# Mutating a nanobody against an NlpC/P60 protein

The target, an NlpC/P60 domain-containing protein from Cytophagales: MNKYIVALASLTLFLASHHAFAQSKRKRKKQDISLVIQTAQSYTGTPYKYGGTGHSGIDCSSLIQNSFSQAGYAIPRTSKDQSKYGKKVGWNRLKPGDIVFFKFKEKRNKWYHSGLITSVDRDHIYFVHASSSRGVVQSDLYADYYKSRVKTFRRVIK

The starting nanobody: ELQLVESGGGLVQAGGSLTVSCAASGFTFGAYTMGWSRQAPGKERELVAMILGNGREKYADTVEGRFTISRDNAKNTLYLQMNSLKPEDTAMYYCVANNGQVTSFSAADFLYWGQGTQVTVSG

This is the structural model for those sequences.
């Protein structure tokens, strides 16, 4: 067999192998993000409980932690530590699965509020969170109450 | 209400194969880590396999290579295929579920348990 034909065939096989690996990695990433969101949404209606970790009552950071744990990702327990974890993301690069962190003016201590971005479109950015007054609900990040209080965004699944 | 109903247990000879199933209802199946635990007479409950909603699987060393866990999220059904069965695999097999923290490979991490199906391996 001509050595140039063999070399070209080897290069083609090498490139095809790298493409298949990249596609498999993107598929796994999408599956993991979908599971995180589905898990968070499955808590909808769960009452808020400071320090709560389950369906009888849950706090904001435990909702996030449980959701990522179901996809095999360990993240910190507290909203403050979560806000320093993963890659920082800007408003214009938000995607489903990103975590939003809020800081309320009246709460100057180490405790933040957090939520999980579930959808991003031109008119709305929806997130699921454990609201202290409403339990686990979906809210719109474009509502002035939430938009004005955003501190940072983080991405765990890159 | 959350329910887990196992079936497919029975008597099988050593070296044989058996599939047990778990029908799940009353919860968002795809959002739960599912698993199989077993309890042999006089023994503690032990987790033998688990599978995440994204399809990632984990096995106890004692069953690795012989047992296969799988899930069908469209049918809300969990399976355990058991091959090369040994007398020490004789146990009550329980379908288990959790959607909170799963920090270890342990039966203690699972909050929801079915009633179980008996698997008896003779010879």
């Amino acid at each position: 067999m001509n050595k140039y034909i063999v070399a070209l065939a080897s290069l083609t096989l090498f490139l095809a192998s790298h493409h298949a690996f990249a596609q498999s990695k993107r598929k796994r990433k999408k599956q993991d993000i979908s599971l995180v969101i589905q898990t968070a949404q499955s808590y909808t209606g769960t009452p808020y409980k400071y320090g709560g970790t389950g369906h009888s009552g849950i706090d904001c950071s435990s909702l996030i932690q449980n959701s990522f744990s179901q996809a095999g990702y360990a993240i910190p327990r507290t909203s403050k530590d979560q806000s320093k974890y993963g890659k920082k993301v800007g408003w214009n690069r938000l995607k489903p699965g990103d975590i939003v962190f809020f800081k309320f003016k009246e709460k100057r201590n180490k405790w933040y509020h957090s939520g999980l971005i579930t959808s991003v479109d031109r008119d709305h950015i929806y997130f699921v969170h454990a609201s202290s007054s409403r339990g686990v609900v979906q809210s719109d990040l474009y509502a002035d109450y939430y938009k004005s209080r955003v501190k940072t965004f983080r991405r765990v699944i890159k | 209400e959350l329910q887990l109903v196992e079936s497919g247990g029975g008597l099988v000879q050593a070296g044989g194969s058996l599939t047990v199933s778990c029908a799940a209802s009353g919860f968002t199946f795809g959002a739960y880590t599912m698993g199989w635990s077993r309890q042999a007479p006089g023994k503690e409950r032990e987790l033998v396999a688990m599978i995440l909603g994204n399809g990632r699987e984990k096995y106890a060393d004692t069953v690795e290579g012989r047992f296969t866990i799988s899930r069908d999220n469209a049918k809300n059904t969990l399976y355990l295929q058991m091959n090369s069965l040994k007398p020490e695999d004789t146990a009550m097999y329980y379908c288990v579920a959790n959607n909170g923290q799963v920090t270890s490979f342990s039966a203690a991490d699972f909050l929801y348990w079915g009633q179980g199906t008996q698997v008896t391996v003779s010879g």

The site is largely helical and polar, formed by target residues from Arg28 to Tyr43 and from Gln65 to Ala74, with His55 on a loop. All three binder loops, CDR1 to CDR3, reach it. Numbering is sequential along each chain, not by an antibody scheme.

Every structure and outcome here is computed, not measured. Each step mutates the baseline, the best binder so far.

## Alanine 31 to proline, valine 102 to glycine

Q: Binder Ala31 in CDR1 rests against target Gln38, and binder Val102 in CDR3 hydrogen-bonds through its backbone to target Ser69. Do proline and glycine here bind better or worse?

A: Far worse, by prediction, with no reliable pose. Proline restricts a backbone and glycine loosens it, so either could disturb its loop.

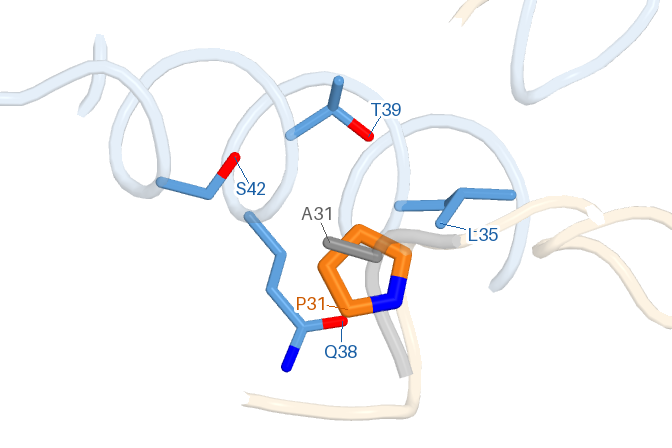
Alanine 31 to proline, overlaid on the baseline pose, with the old side chain gray, the new orange, and target residues including Gln38 blue. In every panel, a dashed line is a polar contact in that particular model; the description keeps to bonds found in a majority of the models.

## Tyrosine 32 to tryptophan, asparagine 54 to leucine

Q: Binder Tyr32 grazes target His55 and Gln70. In CDR2, Asn54 lies against target Leu35 and hydrogen-bonds to target Asp32 and the Ala71 backbone. Do these mutations reduce the hold?

A: Yes, the predicted hold falls sharply, leaving no clear placement. Leucine cannot make those bonds, though tryptophan's bulk may also matter.

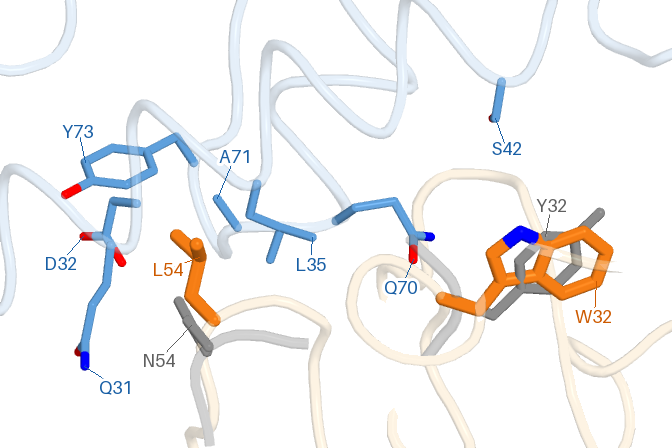
Both mutations on the baseline pose, near target Asp32, Leu35 and Gln70.

## Glycine 30 to arginine, glutamine 101 to alanine

Q: Binder Gly30 brushes target Leu35 and Gln38, while binder Gln101 leans on target Gln65. Tighter, looser or the same with arginine and alanine?

A: Much looser in the model, and the pose is uncertain. Arginine may crowd CDR1, or alanine may fall short of target Gln65.

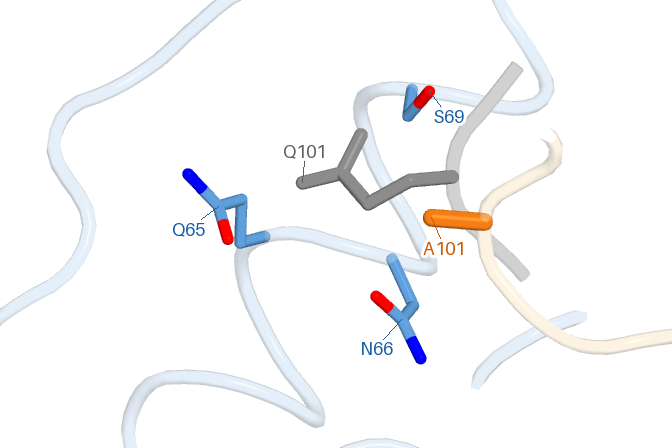
Glutamine 101 to alanine, beside target Gln65, Asn66 and Ser69.

## Glutamine 101 to methionine

Q: Is glutamine 101 to methionine, at that same contact with target Gln65, expected to enhance or reduce affinity?

A: It is expected to reduce it greatly, and no convincing complex forms. The lengths are similar, so glutamine's polar tip may be what matters.

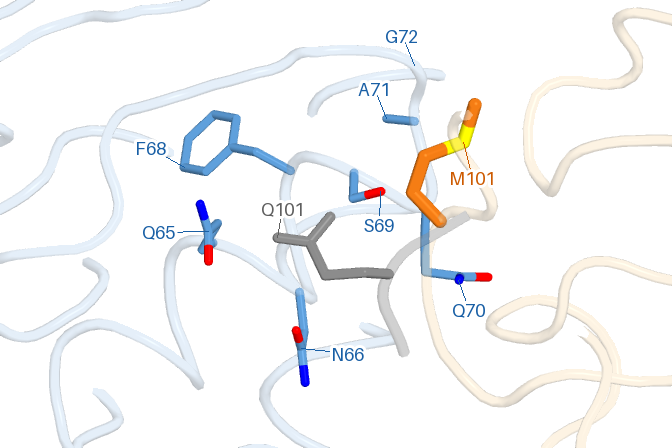
Glutamine 101 to methionine on the baseline pose, near target Gln65 and Ser69.

## Asparagine 54 to glutamate

Q: Binder Asn54 hydrogen-bonds to target Asp32 and Ala71. What happens with glutamate?

A: Predicted binding gets much weaker, without a dependable pose. A negative charge beside target Asp32 is probably repelled, and glutamate lacks asparagine's hydrogen-bond donor.

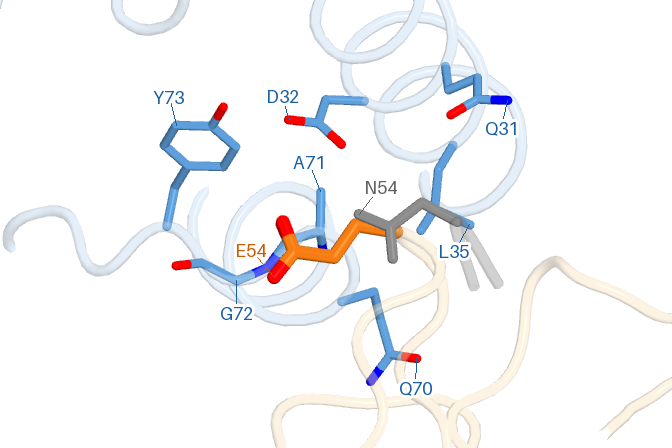
Asparagine 54 to glutamate on the baseline pose, near target Asp32 and Ala71.

## Glycine 30 to alanine, asparagine 99 to aspartate

Q: Binder Gly30 only skims the surface, but Asn99 in CDR3 hydrogen-bonds to target Ser42, His55 and, through its backbone, Tyr43. Do alanine and aspartate attach better?

A: No, modelled attachment is far poorer and the placement unresolved. Aspartate may upset those bonds, or position 30 may need glycine's flexibility.

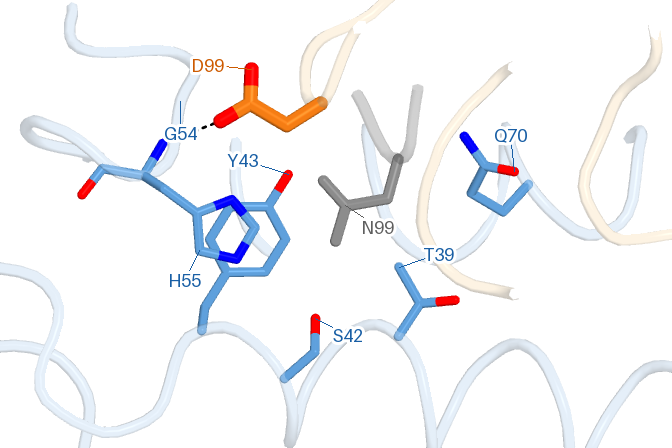
Asparagine 99 to aspartate, among target Ser42, Tyr43 and His55.

## Threonine 33 to alanine, glutamine 101 to tyrosine

Q: Binder Thr33 hydrogen-bonds to target Gln70 by both backbone and side chain, and binder Gln101 meets target Gln65. Are alanine and tyrosine better or worse?

A: Better; predicted binding improves, and both enter the baseline. Binder Ala33 keeps the backbone bond, while Tyr101 covers target Gln65 and Ser69. Among other gains, binder Gly100 bonds to target Ser69. The broad ring may help, but neither mutation is isolated.

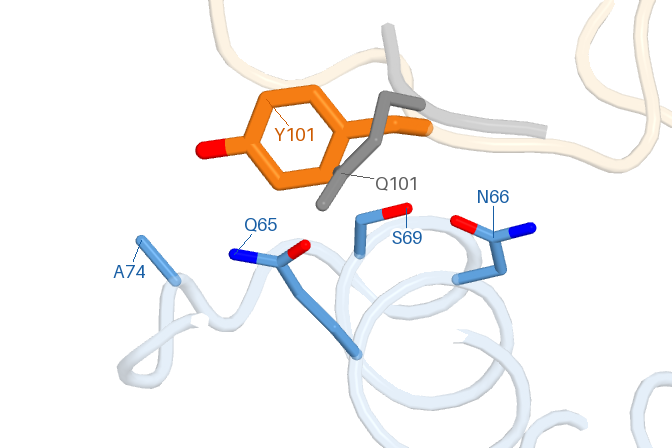
Glutamine 101 to tyrosine, beside target Gln65 and Ser69.

## Asparagine 99 to aspartate, tyrosine 101 to isoleucine

Q: Binder Asn99 links target Ser42, Tyr43 and His55, and binder Tyr101 spans target Gln65 and Ser69. Does replacing both reduce the hold?

A: Yes, the computed hold drops steeply, with no trustworthy pose. Aspartate is again a suspect, but isoleucine also removes the ring.

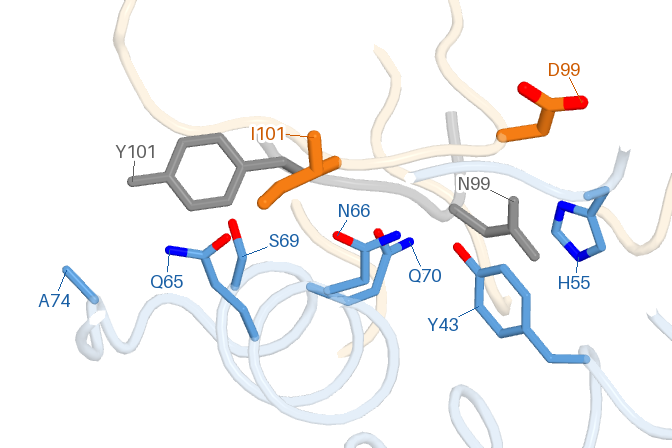
Both mutations, near target Tyr43, His55 and Gln65.

## Asparagine 98 to threonine

Q: Binder Asn98 in CDR3 hydrogen-bonds to target Gln70 through its backbone. Is threonine tighter, looser or the same?

A: Tighter, as modelled, so it joins the baseline. The same bond persists, and contacts do not explain the gain. The branched side chain might steady the loop.

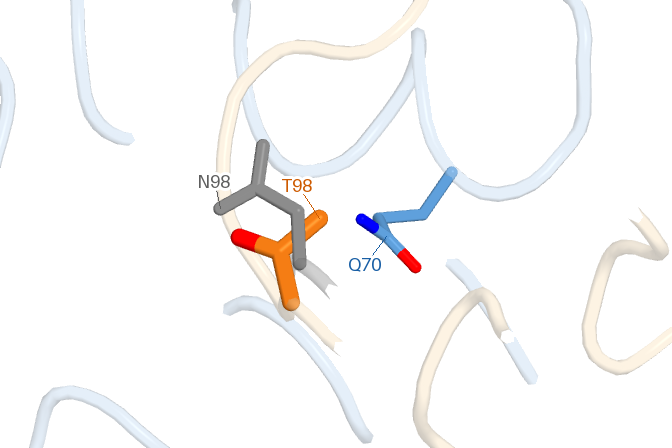
Asparagine 98 to threonine, beside target Gln70.

## Glycine 53 to leucine

Q: Binder Gly53 in CDR2 lightly contacts target Gln31, Leu35 and Gln70. Should leucine enhance or reduce affinity?

A: A large reduction is expected, and the binder finds no settled position. There may be no room for leucine, or the turn may require glycine.

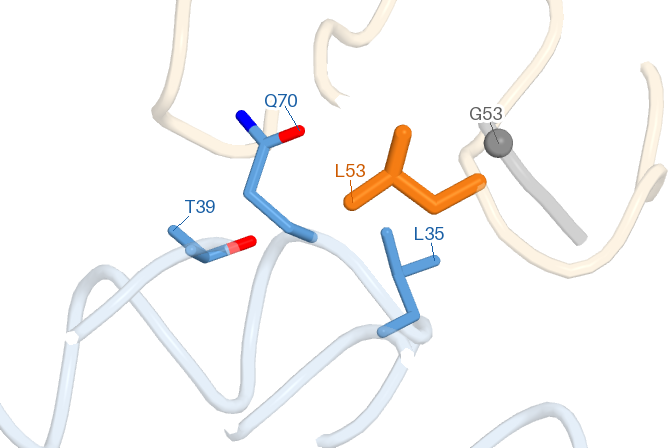
Glycine 53 to leucine on the baseline pose, near target Leu35, Thr39 and Gln70.

## Alanine 33 to serine

Q: Binder Ala33 bonds to target Gln70 by its backbone alone. What happens with serine?

A: Predicted binding gets weaker, although serine adds a hydrogen bond to target Gln70 and binder Asn99 adds one to target Tyr43. Stripping water from a hydroxyl here may cost more than its bond repays, which would also fit the earlier threonine.

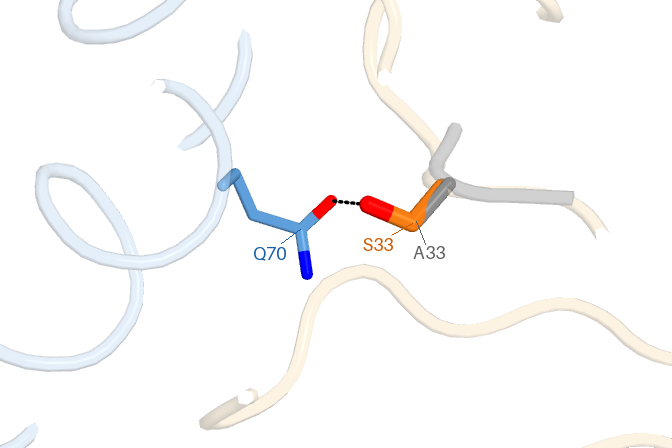
Alanine 33 to serine, beside target Gln70.

## Threonine 98 to asparagine, tyrosine 101 to phenylalanine

Q: Binder Thr98 has its backbone bond to target Gln70, and binder Tyr101 lies over target Gln65 and Ser69. Do asparagine and phenylalanine attach better?

A: No, far less well in the prediction, which yields no firm pose. Asparagine undoes an earlier gain, and losing tyrosine's hydroxyl may add to the damage.

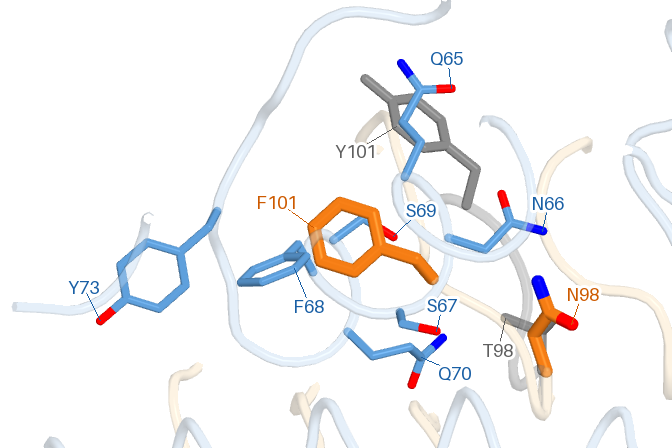
Both mutations on the baseline pose, near target Gln65, Ser69 and Gln70.

## Asparagine 99 to leucine, valine 102 to tyrosine

Q: Binder Asn99 bonds to target Ser42, Tyr43 and His55, while binder Val102 sits against target Ser69. Are leucine and tyrosine better or worse?

A: Far worse; computed binding drops and the arrangement is unclear. Leucine gives up the amide's bonds, and tyrosine may be too bulky.

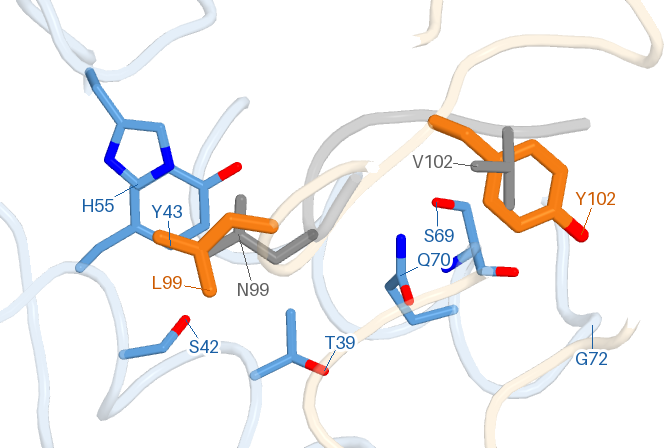
Both mutations on the baseline pose, near target Ser42, His55 and Ser69.

## Glutamate 57 to alanine, leucine 111 to aspartate

Q: Binder Glu57 in CDR2 has no lasting target contact, and Leu111 in CDR3 just reaches target His55. Do these mutations reduce the hold?

A: No, the predicted hold becomes firmer, and both are carried forward. Neither position gains contacts. Elsewhere, binder Asn99 and Gly100 add hydrogen bonds to target Tyr43, binder Leu52 meets target Gln70, and binder Thr103 leaves target Ser69. The benefit seems indirect and cannot be assigned to either mutation.

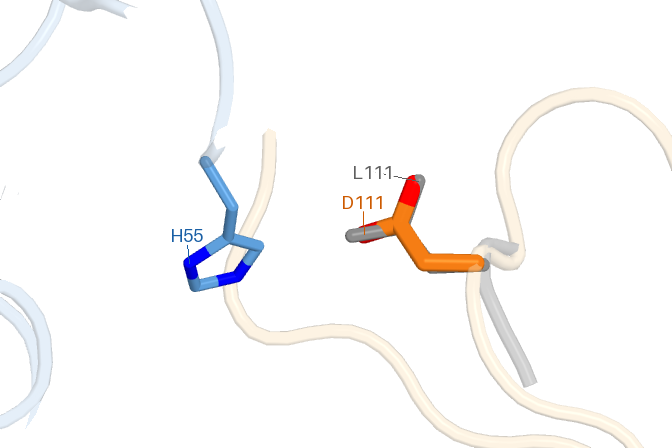
Leucine 111 to aspartate, near target His55.

## Glycine 30 to glutamate, leucine 52 to valine

Q: Binder Gly30 grazes target Leu35, and binder Leu52 presses on target Gln70. Tighter, looser or the same with glutamate and valine?

A: Looser, by prediction. The glutamate hardly engages, and the valine contacts target Leu35 and Gln70. Binder Asn54 loses its contact with target Gln31 and its bond to Ala71, suggesting that CDR2 shifts unfavorably.

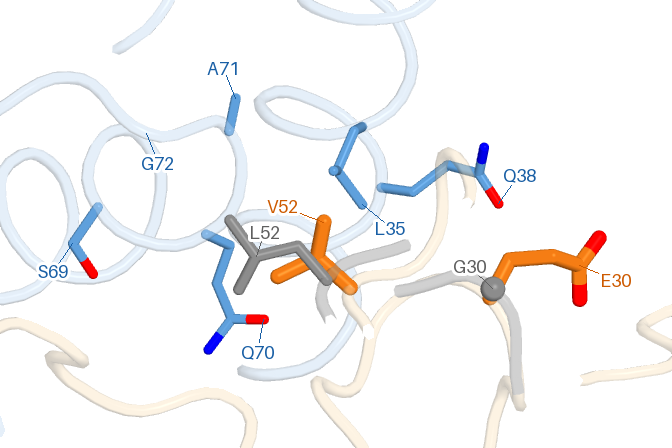
Both mutations, near target Leu35, Gln38 and Gln70.

## Tyrosine 32 to arginine

Q: Binder Tyr32 makes only glancing contact with target Ser42, His55 and Gln70. Should arginine enhance or reduce affinity?

A: It is expected to reduce it severely, with no credible pose. Such light contacts do not explain this; the ring may brace the binder's own loops.

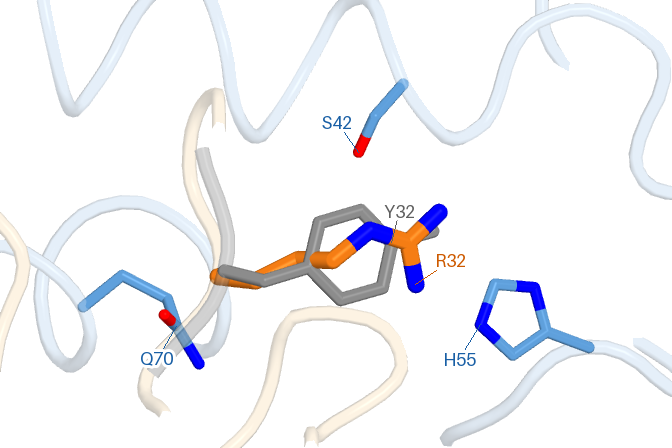
Tyrosine 32 to arginine on the baseline pose, near target Ser42, His55 and Gln70.

## Valine 102 to serine

Q: Binder Val102 nestles against target Ser69 and Gln70, with a backbone bond to the former. What happens with serine?

A: Modelled binding gets weaker. Serine keeps that bond and adds one to the backbone of target Ser69, which binder Thr103 touches again. Valine's lost nonpolar packing is probably worth more.

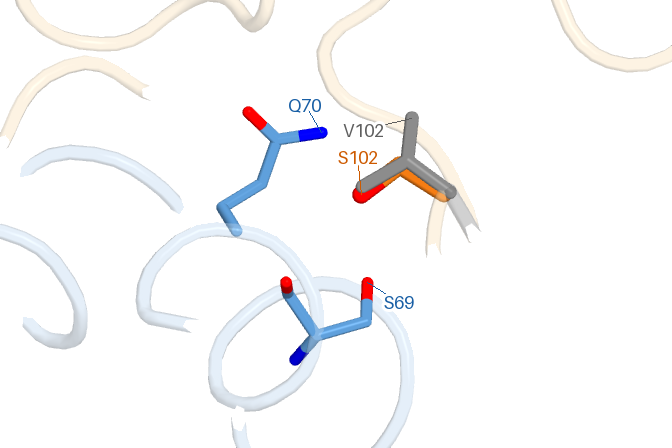
Valine 102 to serine, beside target Ser69 and Gln70.

## What this target wants

The best design combines threonine 33 to alanine, glutamate 57 to alanine, asparagine 98 to threonine, glutamine 101 to tyrosine and leucine 111 to aspartate. It is predicted to bind far better than the start, with a confidently modelled interface.

Its sequence: ELQLVESGGGLVQAGGSLTVSCAASGFTFGAYAMGWSRQAPGKERELVAMILGNGRAKYADTVEGRFTISRDNAKNTLYLQMNSLKPEDTAMYYCVATNGYVTSFSAADFDYWGQGTQVTVSG

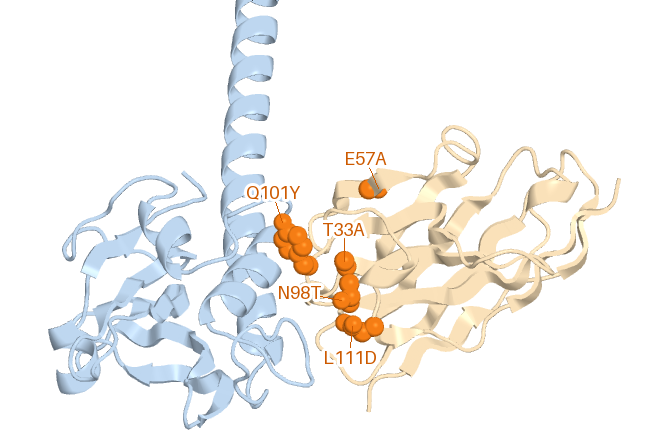
The final complex, with the target pale blue, the binder pale orange and mutated side chains as orange spheres.

The predictions favor a binder that surrounds target Ser69 and Gln70 with backbone hydrogen bonds, from binder positions 33, 98, 100 and 102. On the binder, they prefer small alanine at 33, threonine at 98, tyrosine's polar-tipped ring at 101 and compact, nonpolar valine at 102. Two neutral binder amides appear to anchor the flanks: Asn54 at target Asp32 and Ala71, and Asn99 at target Ser42, Tyr43 and His55. Binder Ala57 and Asp111 are favored as a pair.

The predictions disfavor glutamate at binder position 54, leucine in place of Gly53 and arginine in place of Tyr32. Replacing binder Asn99 also fares badly, though it is never tested alone. Serine at 33 or 102 adds a hydrogen bond yet lowers predicted binding, so an extra bond is not enough reason to keep a mutation.